User: My target is a TIGR00725 family protein.
Target sequence: MKIGVYGSAARELTEAVRAKARQIGKAVAENNAILITGGCSGLPHEAAVACSQAGGKCIAFSPAVDIEGHQKIGFPSEGFSEFIFVPKDFHYSNNDLVCKKYRNVMSVAYIDAAIIISGRIGTMSEFTMAYDMGKTIGVLTGTGGITERAIKVLIEDAGKKTGAQVIFESNAKKLVDTVCKKSQCDINKKNESKRKI
Starting nanobody, numbered sequentially along the chain: DVQLVESGGGLVQPGGSLRLSCAASGFTLSEFKMGWFRQAPGKEREFIGSIEAFSGKAFYAVSEKGRFTISRDNSKNTLYLQMNSLRPEDTAVYYCAAMVSSSDGTIMYWGQGTLVTVSS

Here is the predicted structure of the unmutated complex.
Amino acid sequence: MKIGVYGSAARELTEAVRAKARQIGKAVAENNAILITGGCSGLPHEAAVACSQAGGKCIAFSPAVDIEGHQKIGFPSEGFSEFIFVPKDFHYSNNDLVCKKYRNVMSVAYIDAAIIISGRIGTMSEFTMAYDMGKTIGVLTGTGGITERAIKVLIEDAGKKTGAQVIFESNAKKLVDTVCKKSQCDINKKNESKRKI
Amino acid sequence: DVQLVESGGGLVQPGGSLRLSCAASGFTLSEFKMGWFRQAPGKEREFIGSIEAFSGKAFYAVSEKGRFTISRDNSKNTLYLQMNSLRPEDTAVYYCAAMVSSSDGTIMYWGQGTLVTVSS
């Protein structure tokens, strides 16, 4: 099971919110899930380091085309056992804004479920893609940013039926446990349908 | 105020060694990914390597593999670049940087630079 962790990379985040990100990372490891991030610093990286320290596996989807590029743009490497890069032959590989969006699509396509911690415009992009792809999404409430109002308002005003399940929870471990349970249930239903065909 | 001050540059003969220092003030150096860069006359600024915030593990550009070593002393809030087997093409202004990555990009806090000249 692959769990994407998306959120704010801003360095002004409170210790209370950073501690919750670490609790998310530990809970992903305890569920024997693989933690996926977009490779940036901040809350997703706090979760990745904590997951790795708890014996879990972490994969970064980098907007760079290789590890040297990843290092050059200042993206962290600690905690990750694997990196997935933008292909060097991608038509827009020299455009870092496009590469960030490409990375977002590939990351969201790869995961079974997503966890949102705080976040701004970039995190909302990952949320909307996960929602539109019918992924299970956990929102860690009380972490600021888009978790406060923007996600709920978007769903109320512009939501559609995609099969996505959006779970709002303030407790980090409970959120991850619930997301993993719901995501596993969806996987089992999908496999049962294939066997009946 | 965030400040980075490089020192230890100078004239060195080919094959020689030099250690550069980067003294940080206004922030705790170990809370950030730090990097070394250089800029030769008429060239673009070139990445040398970086050091991770938490672990202190260093990464190096492929072209510099084996000759340079990045380290830090957290008690002195100072980053180091040890350069060995220096060549004339290593002549450049050397910069340290604090690197803060985000979904919107990387913010670079640069030092003023220190000149290294490699010649006989």
């Amino acid at each position: 099971m692959k769990i994407g962790v998306y959120g704010s990379a801003a360095r002004e985040l409170t210790e209370a919110v950073r501690a919750k990100a670490r609790q998310i990372g530990k809970a992903v490891a305890e569920n024997n899930a693989i933690l996926i991030t977009g490779g940036c610093s901040g809350l997703p990286h706090e979760a990745a380091v904590a997951c790795s320290q708890a014996g879990g596996k972490c994969i970064a989807f980098s907007p760079a085309v290789d590890i040297e590029g990843h290092q050059k743009i200042g993206f962290p490497s600690e905690g990750f056992s694997e990196f997935i890069f933008v292909p060097k032959d991608f038509h827009y590989s020299n455009n870092d804004l496009v590469c960030k969006k490409y990375r977002n699509v590939m990351s969201v396509a790869y995961i079974d479920a997503a966890i949102i911690i705080s976040g701004r415009i970039g995190t909302m992009s990952e949320f909307t893609m996960a929602y539109d792809m019918g992924k299970t999404i956990g929102v860690l409430t009380g972490t600021g940013g888009i978790t406060e109002r923007a996600i709920k308002v978007l769903i109320e005003d512009a939501g559609k039926k995609t099969g996505a399940q959006v779970i709002f929870e303030s407790n980090a471990k409970k959120l991850v446990d619930t997301v993993c349970k719901k995501s596993q249930c969806d996987i089992n239903k999908k496999n049962e349908s294939k066997r009946k065909i | 105020d965030v400040q980075l001050v490089e020192s230890g540059g100078g004239l060195v003969q080919p094959g020689g060694s030099l250690r550069l220092s980067c003294a940080a003030s206004g922030f705790t150096l170990s809370e950030f990914k730090m990097g070394w860069f250089r800029q030769a006359p008429g060239k673009e600024r070139e990445f040398i390597g970086s050091i991770e915030a938490f672990s202190g593990k260093a990464f190096y550009a492929v072209s510099e593999k084996g000759r340079f070593t990045i380290s830090r002393d957290n008690s002195k809030n100072t980053l180091y670049l040890q350069m060995n087997s220096l060549r004339p093409e290593d002549t450049a202004v050397y910069y340290c940087a604090a690197m803060v990555s985000s979904s919107d990009g990387t913010i670079m806090y640069w030092g003023q630079g220190t000149l290294v000249t490699v010649s006989s």

Model: All structures and binding outcomes here are computed estimates, and none has been measured.

User: Does K to R at position 33 leave the binder's affinity intact?

Model: No, predicted affinity drops sharply. In CDR1, K33 packs against target Q71, G74 and F75, and hydrogen bonds to Q71 and the F75 backbone. With arginine, no reliable binding pose emerges. The charge is the same, so the broader tip probably fits poorly.

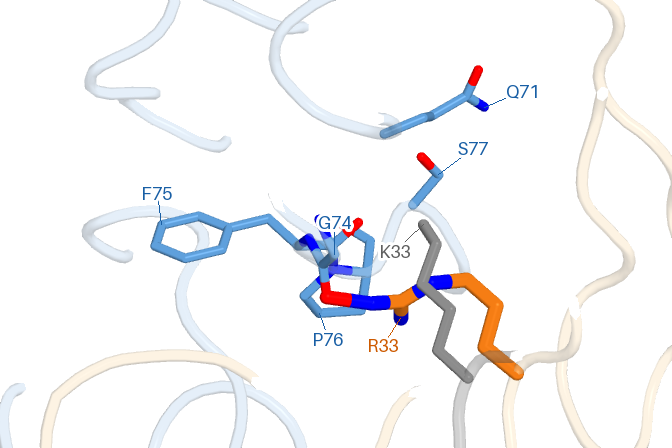
K to R at position 33, with the old side chain gray, the new one orange, and target residues including Q71, G74 and F75 blue. Throughout, dashed lines are the polar contacts of just the one model drawn; the text counts only contacts that most of the models share.

User: Would ordering I to Y at position 107 give me a better binder than I have now?

Model: No, a much worse one is predicted. I107 in CDR3 has no steady contact with the target, yet the tyrosine variant cannot be placed with confidence. The contacts do not explain this, though the ring might disturb the loop's shape.

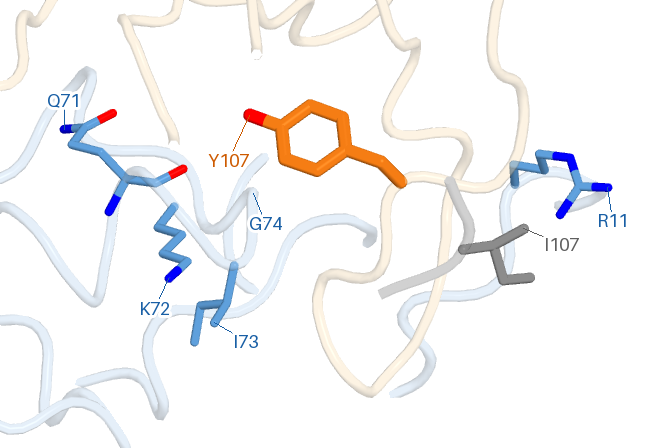
I to Y at position 107, overlaid on the parent's pose, with target R11, I73 and G74.

User: Would S to K at position 101 likely compromise the hold on the target?

Model: Yes, the predicted hold is far weaker. S101 in CDR3 hydrogen bonds to target S41 and the G74 backbone, and rests against F75. Lysine leaves no convincing complex, suggesting that a long, charged side chain does not fit here.

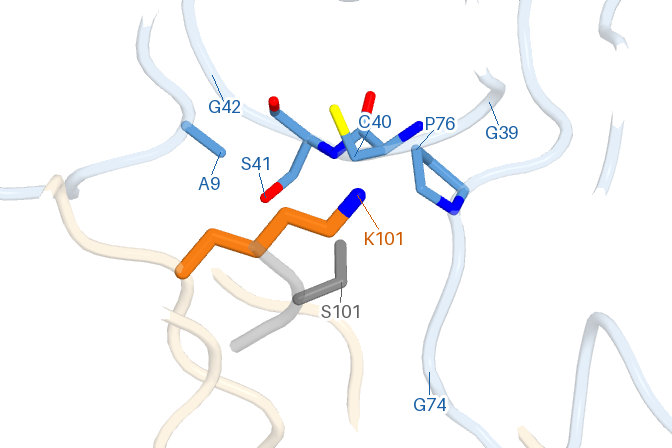
S to K at position 101, overlaid on the parent's pose, with target C40, S41 and G74.

User: What is the expected affinity change for S to Q at position 50?

Model: A large predicted decrease. S50 in CDR2 hydrogen bonds to target Q71, whereas the variant has no dependable pose. Glutamine can also form hydrogen bonds, but may be too long for a partner so close.

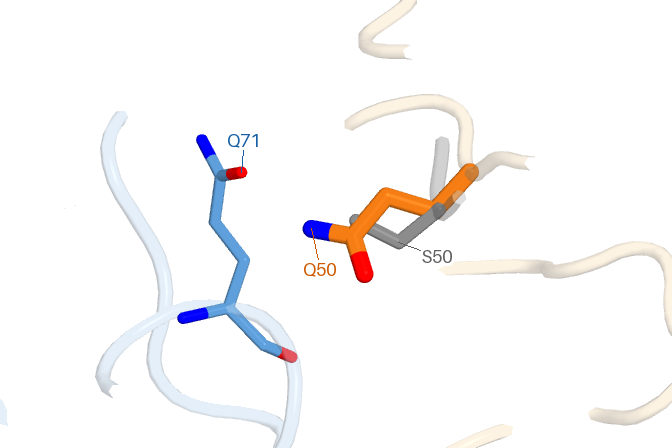
S to Q at position 50, with target Q71.

User: Suppose someone changes M to V at position 99. Is that an upgrade for binding?

Model: No, it is modelled as a major downgrade. M99 in CDR3 lies against target G74, and with valine the binder's placement becomes uncertain. A short, branched side chain may fail to reach the surface that flexible methionine covers.

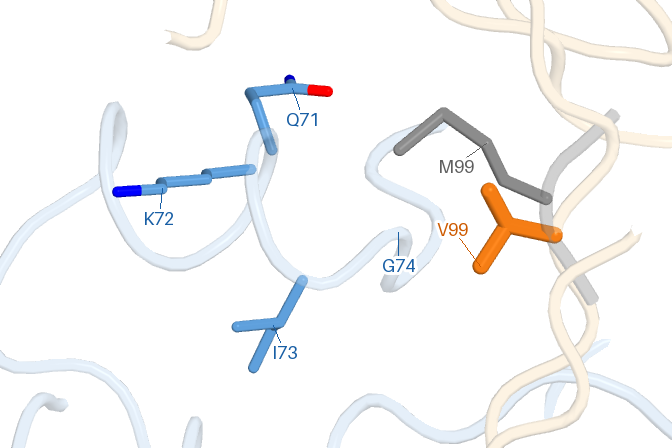
M to V at position 99, with target Q71 through G74.

User: After D to W at position 104, does binding go down?

Model: Yes, predicted binding goes down a long way. D104 in CDR3 hydrogen bonds through its backbone to target K100, and the tryptophan variant finds no clear pose. Tryptophan has the same backbone atoms, so its bulk or the lost negative charge is the likelier cause.

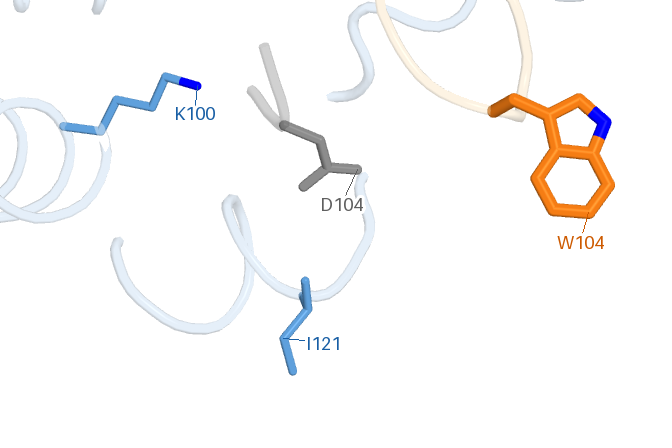
D to W at position 104, overlaid on the parent's pose, with target K100 and I121.

User: Does F to Y at position 32 leave affinity intact?

Model: Yes, predicted affinity is about the same. F32 in CDR1 only grazes target R11, while tyrosine packs against it. Binder S101 also gains a backbone-to-backbone hydrogen bond with target S41, and binder S103 meets target G122. These additions bring no clear benefit, so the starting design remains the parent.

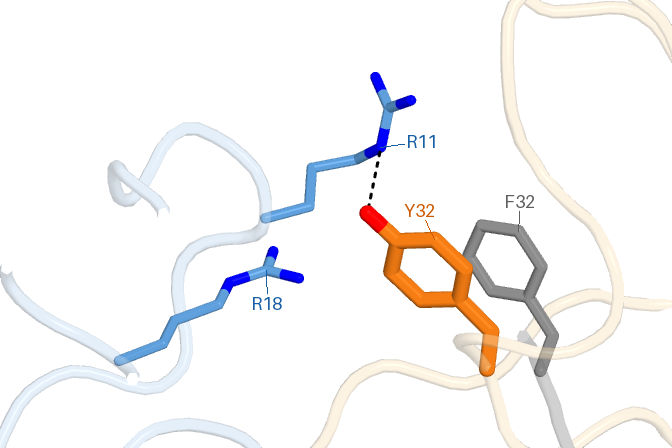
F to Y at position 32, with target R11 and R18.

User: Would ordering S to R at position 55 give me a better binder?

Model: No, expect a far worse one. S55 in CDR2 sits against target E78 and hydrogen bonds to it through the binder backbone. Arginine might seem a natural partner for that acid, but it yields no trustworthy pose, perhaps because it cannot reproduce serine's close fit.

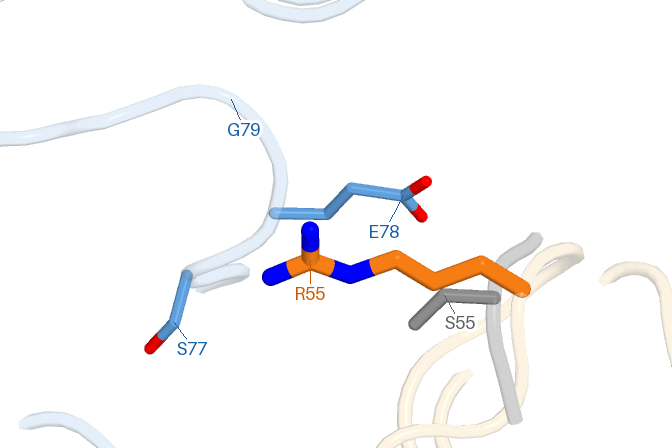
S to R at position 55, overlaid on the parent's pose, with target S77, E78 and G79.

User: Would S to Q at position 103 likely compromise the hold?

Model: Unlikely; the hold is predicted to tighten. S103 in CDR3 only brushes target A9, C40 and K100. Glutamine hydrogen bonds to E126 on a target helix, plausibly because its longer side chain brings an amide within reach. This variant becomes the parent.

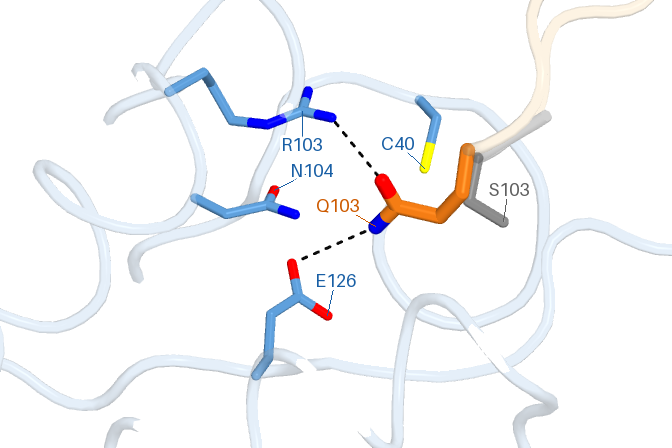
S to Q at position 103, with target C40, R103, N104 and E126.

User: What is the expected affinity change for E to Q at position 52?

Model: A steep computed decrease. E52 in CDR2 packs against target P76 and S77, and hydrogen bonds to the side chain and backbone of S77. Glutamine gives no reliable complex despite its similar size, which suggests that the carboxylate's charge or hydrogen bond acceptors matter.

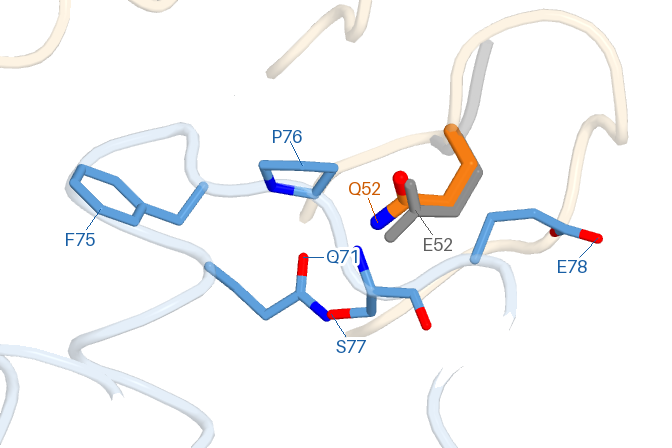
E to Q at position 52, overlaid on the parent's pose, with target P76, S77 and E78.

User: Suppose someone changes S to A at position 101. Is that an upgrade?

Model: Yes, a predicted upgrade. Alanine gives up the hydroxyl's hydrogen bonds to target S41 and G74. It keeps the backbone bond to S41 and the packing against F75, and adds a backbone-to-backbone bond with S41.

Elsewhere, the binder's F54 backbone gains a hydrogen bond to target E78, while binder K33 stops packing against target Q71 and binder Y109 loses its bond to target R11. Given the lysine result, small size seems to matter more here than a hydroxyl. A101 joins Q103 in the parent.

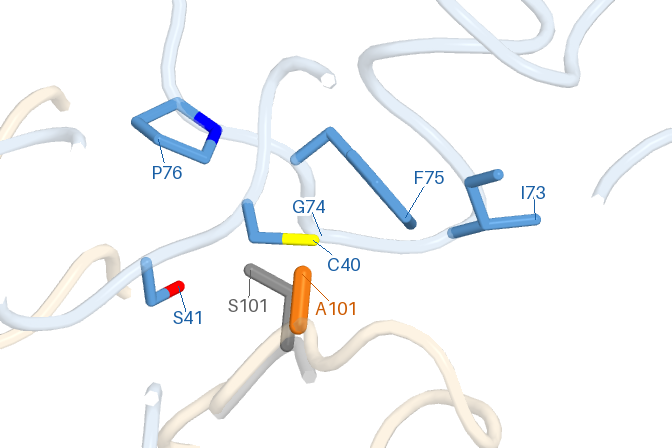
S to A at position 101, with target S41, G74 and F75.

User: After Q to R at position 103, does binding go down?

Model: Yes, predicted binding goes down. In the parent, Q103 packs against target C40 and G122 and hydrogen bonds to E126. Arginine keeps that packing, forms a salt bridge with E126 and hydrogen bonds to target N104. However, it also comes close to the target's own R103, and repulsion between the positive charges may outweigh those gains.

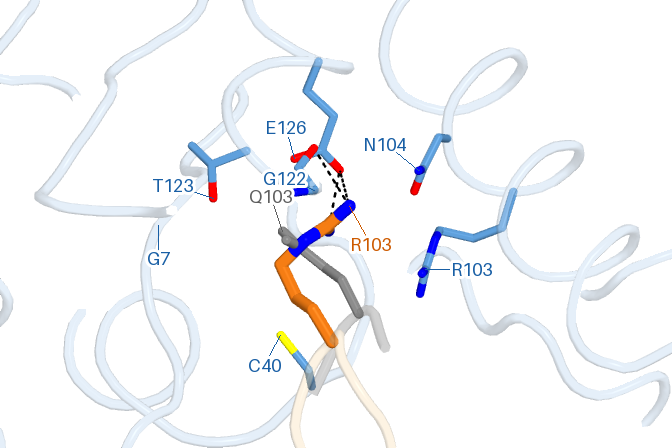
Q to R at binder position 103, with target C40, R103, N104, G122 and E126.

User: Does Q to N at position 103 leave affinity intact?

Model: Yes, computed affinity is intact, although the binder adopts a different pose. Asparagine loses glutamine's contacts and only skims target A9, A10 and R120. The contacts do not explain the tie, but it suggests that the E126 bond is not essential in every pose. The parent keeps Q103.

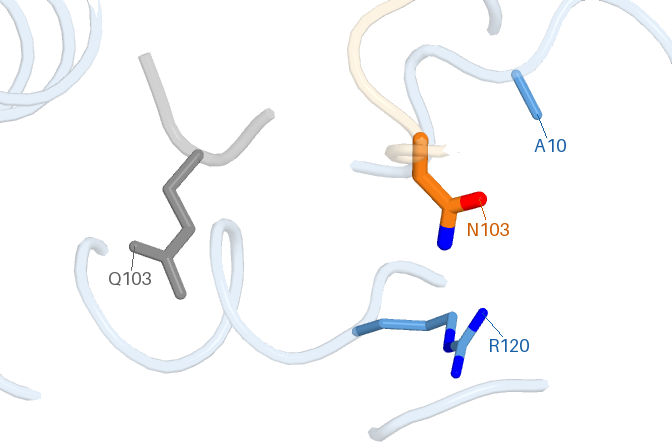
Q to N at position 103, with the parent overlaid on the variant's pose beside target A10 and R120.

User: Would ordering A to P at position 58 give me a better binder?

Model: Yes, a better binder is predicted. Neither residue makes steady contact with the target from this CDR2 position. Elsewhere, binder K33 regains its packing against target Q71, and binder Q103 gains a hydrogen bond to target N104. Proline restricts the backbone, so it may help indirectly by steadying the binder's shape. P58 is carried into the parent.

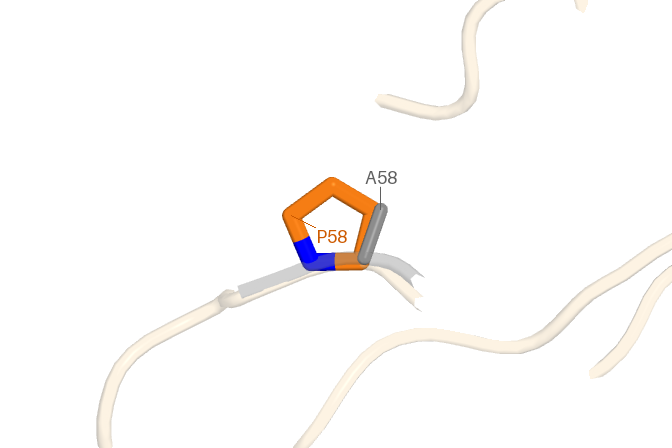
A to P at position 58, with no target residue close enough to draw.

User: Would F to W at position 59 likely compromise the hold?

Model: Unlikely; the modelled hold stays about the same. F59 in CDR2 lies against I67, E68 and Q71 on a target helix, and tryptophan keeps E68 and Q71. Binder Y109 regains its hydrogen bond to target R11, but binder K33 loses its packing against Q71, and binder V62 its backbone bond to E68. These changes may roughly cancel, and F59 stays.

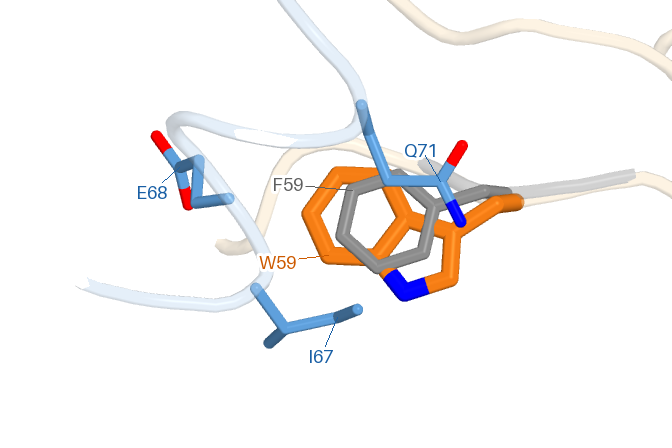
F to W at position 59, with target I67, E68 and Q71.

User: What is the expected affinity change for S to A at position 55?

Model: A large predicted decrease. In this parent, S55 packs against target E78 and hydrogen bonds to it through both backbone and hydroxyl. Alanine hardly reaches E78, and binder Q103 also loses its bond to target N104. Together with the arginine result, this suggests that the position needs both small size and a hydrogen bond donor.

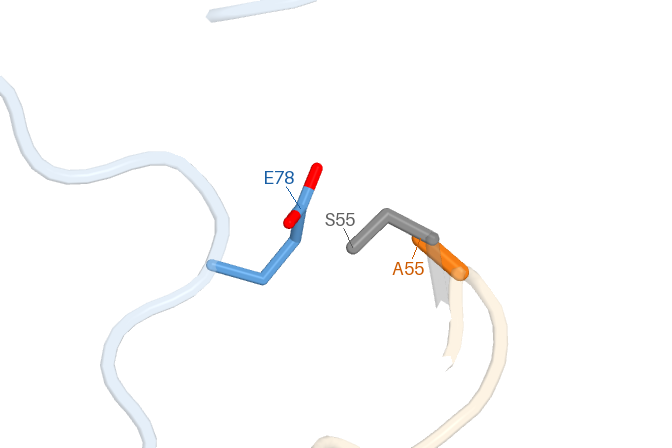
S to A at position 55, with target E78.

User: Suppose someone changes G to Q at position 26. Is that an upgrade?

Model: No, the prediction is more of a wash. G26 in CDR1 makes only glancing contact with target R11, and glutamine has no lasting target contact. Binder E52 loses its packing against target P76 at no clear cost. Position 26 probably lies too near the edge to matter much, and the parent keeps glycine.

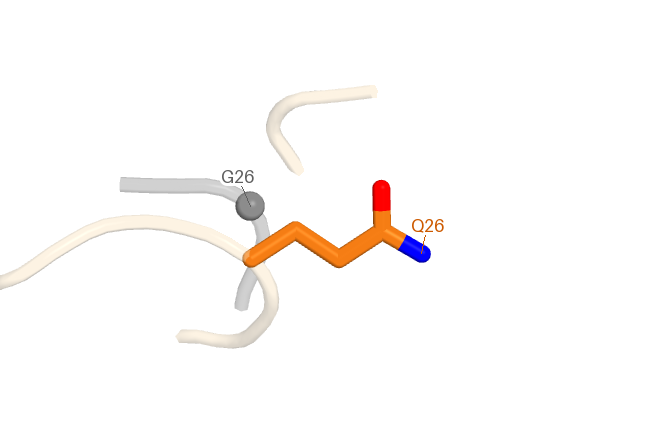
G to Q at position 26, with no target residue close enough to draw.

User: Which design comes out best, and what does this target want from a binder?

Model: The best design combines A to P at position 58, S to A at position 101 and S to Q at position 103. It is predicted to bind far better than the start, with moderate confidence in the modelled interface.

Its sequence is: DVQLVESGGGLVQPGGSLRLSCAASGFTLSEFKMGWFRQAPGKEREFIGSIEAFSGKPFYAVSEKGRFTISRDNSKNTLYLQMNSLRPEDTAVYYCAAMVASQDGTIMYWGQGTLVTVSS

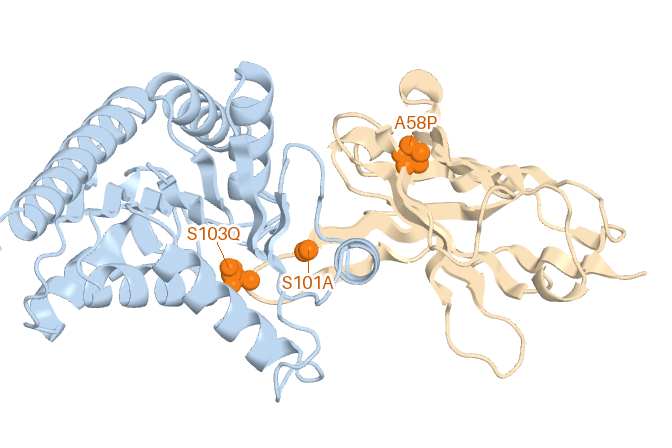
The whole final complex, with the target pale blue, the binder pale orange and the side chains that differ from the start as orange spheres.

The predictions favor a binder that covers the target from I67 to E78 with closely fitted polar groups. That means lysine at 33 for target Q71 and the F75 backbone, serine at 50 for Q71, glutamate at 52 for the S77 backbone, and serine at 55 for E78. Methionine at 99 covers target G74, and either phenylalanine or tryptophan at 59 suits the helix bearing Q71. Binder F47, F54 and T106 add packing, though no variant tests them.

In CDR3, the predictions favor a small residue at 101, preferably alanine, beside target S41. They also favor a neutral amide at 103, where glutamine reaches target R103, N104 and E126. Aspartate is worth keeping at 104, where it forms a salt bridge with target R120 in the final model. Binder P58 and I107 are preferred even without steady target contacts.

The predictions argue against longer or bulkier side chains at binder positions 33, 50, 55, 101, 104 and 107, and against a positive charge at 103. They also disfavor neutralizing E52, removing the hydroxyl of S55 or shortening M99 to valine.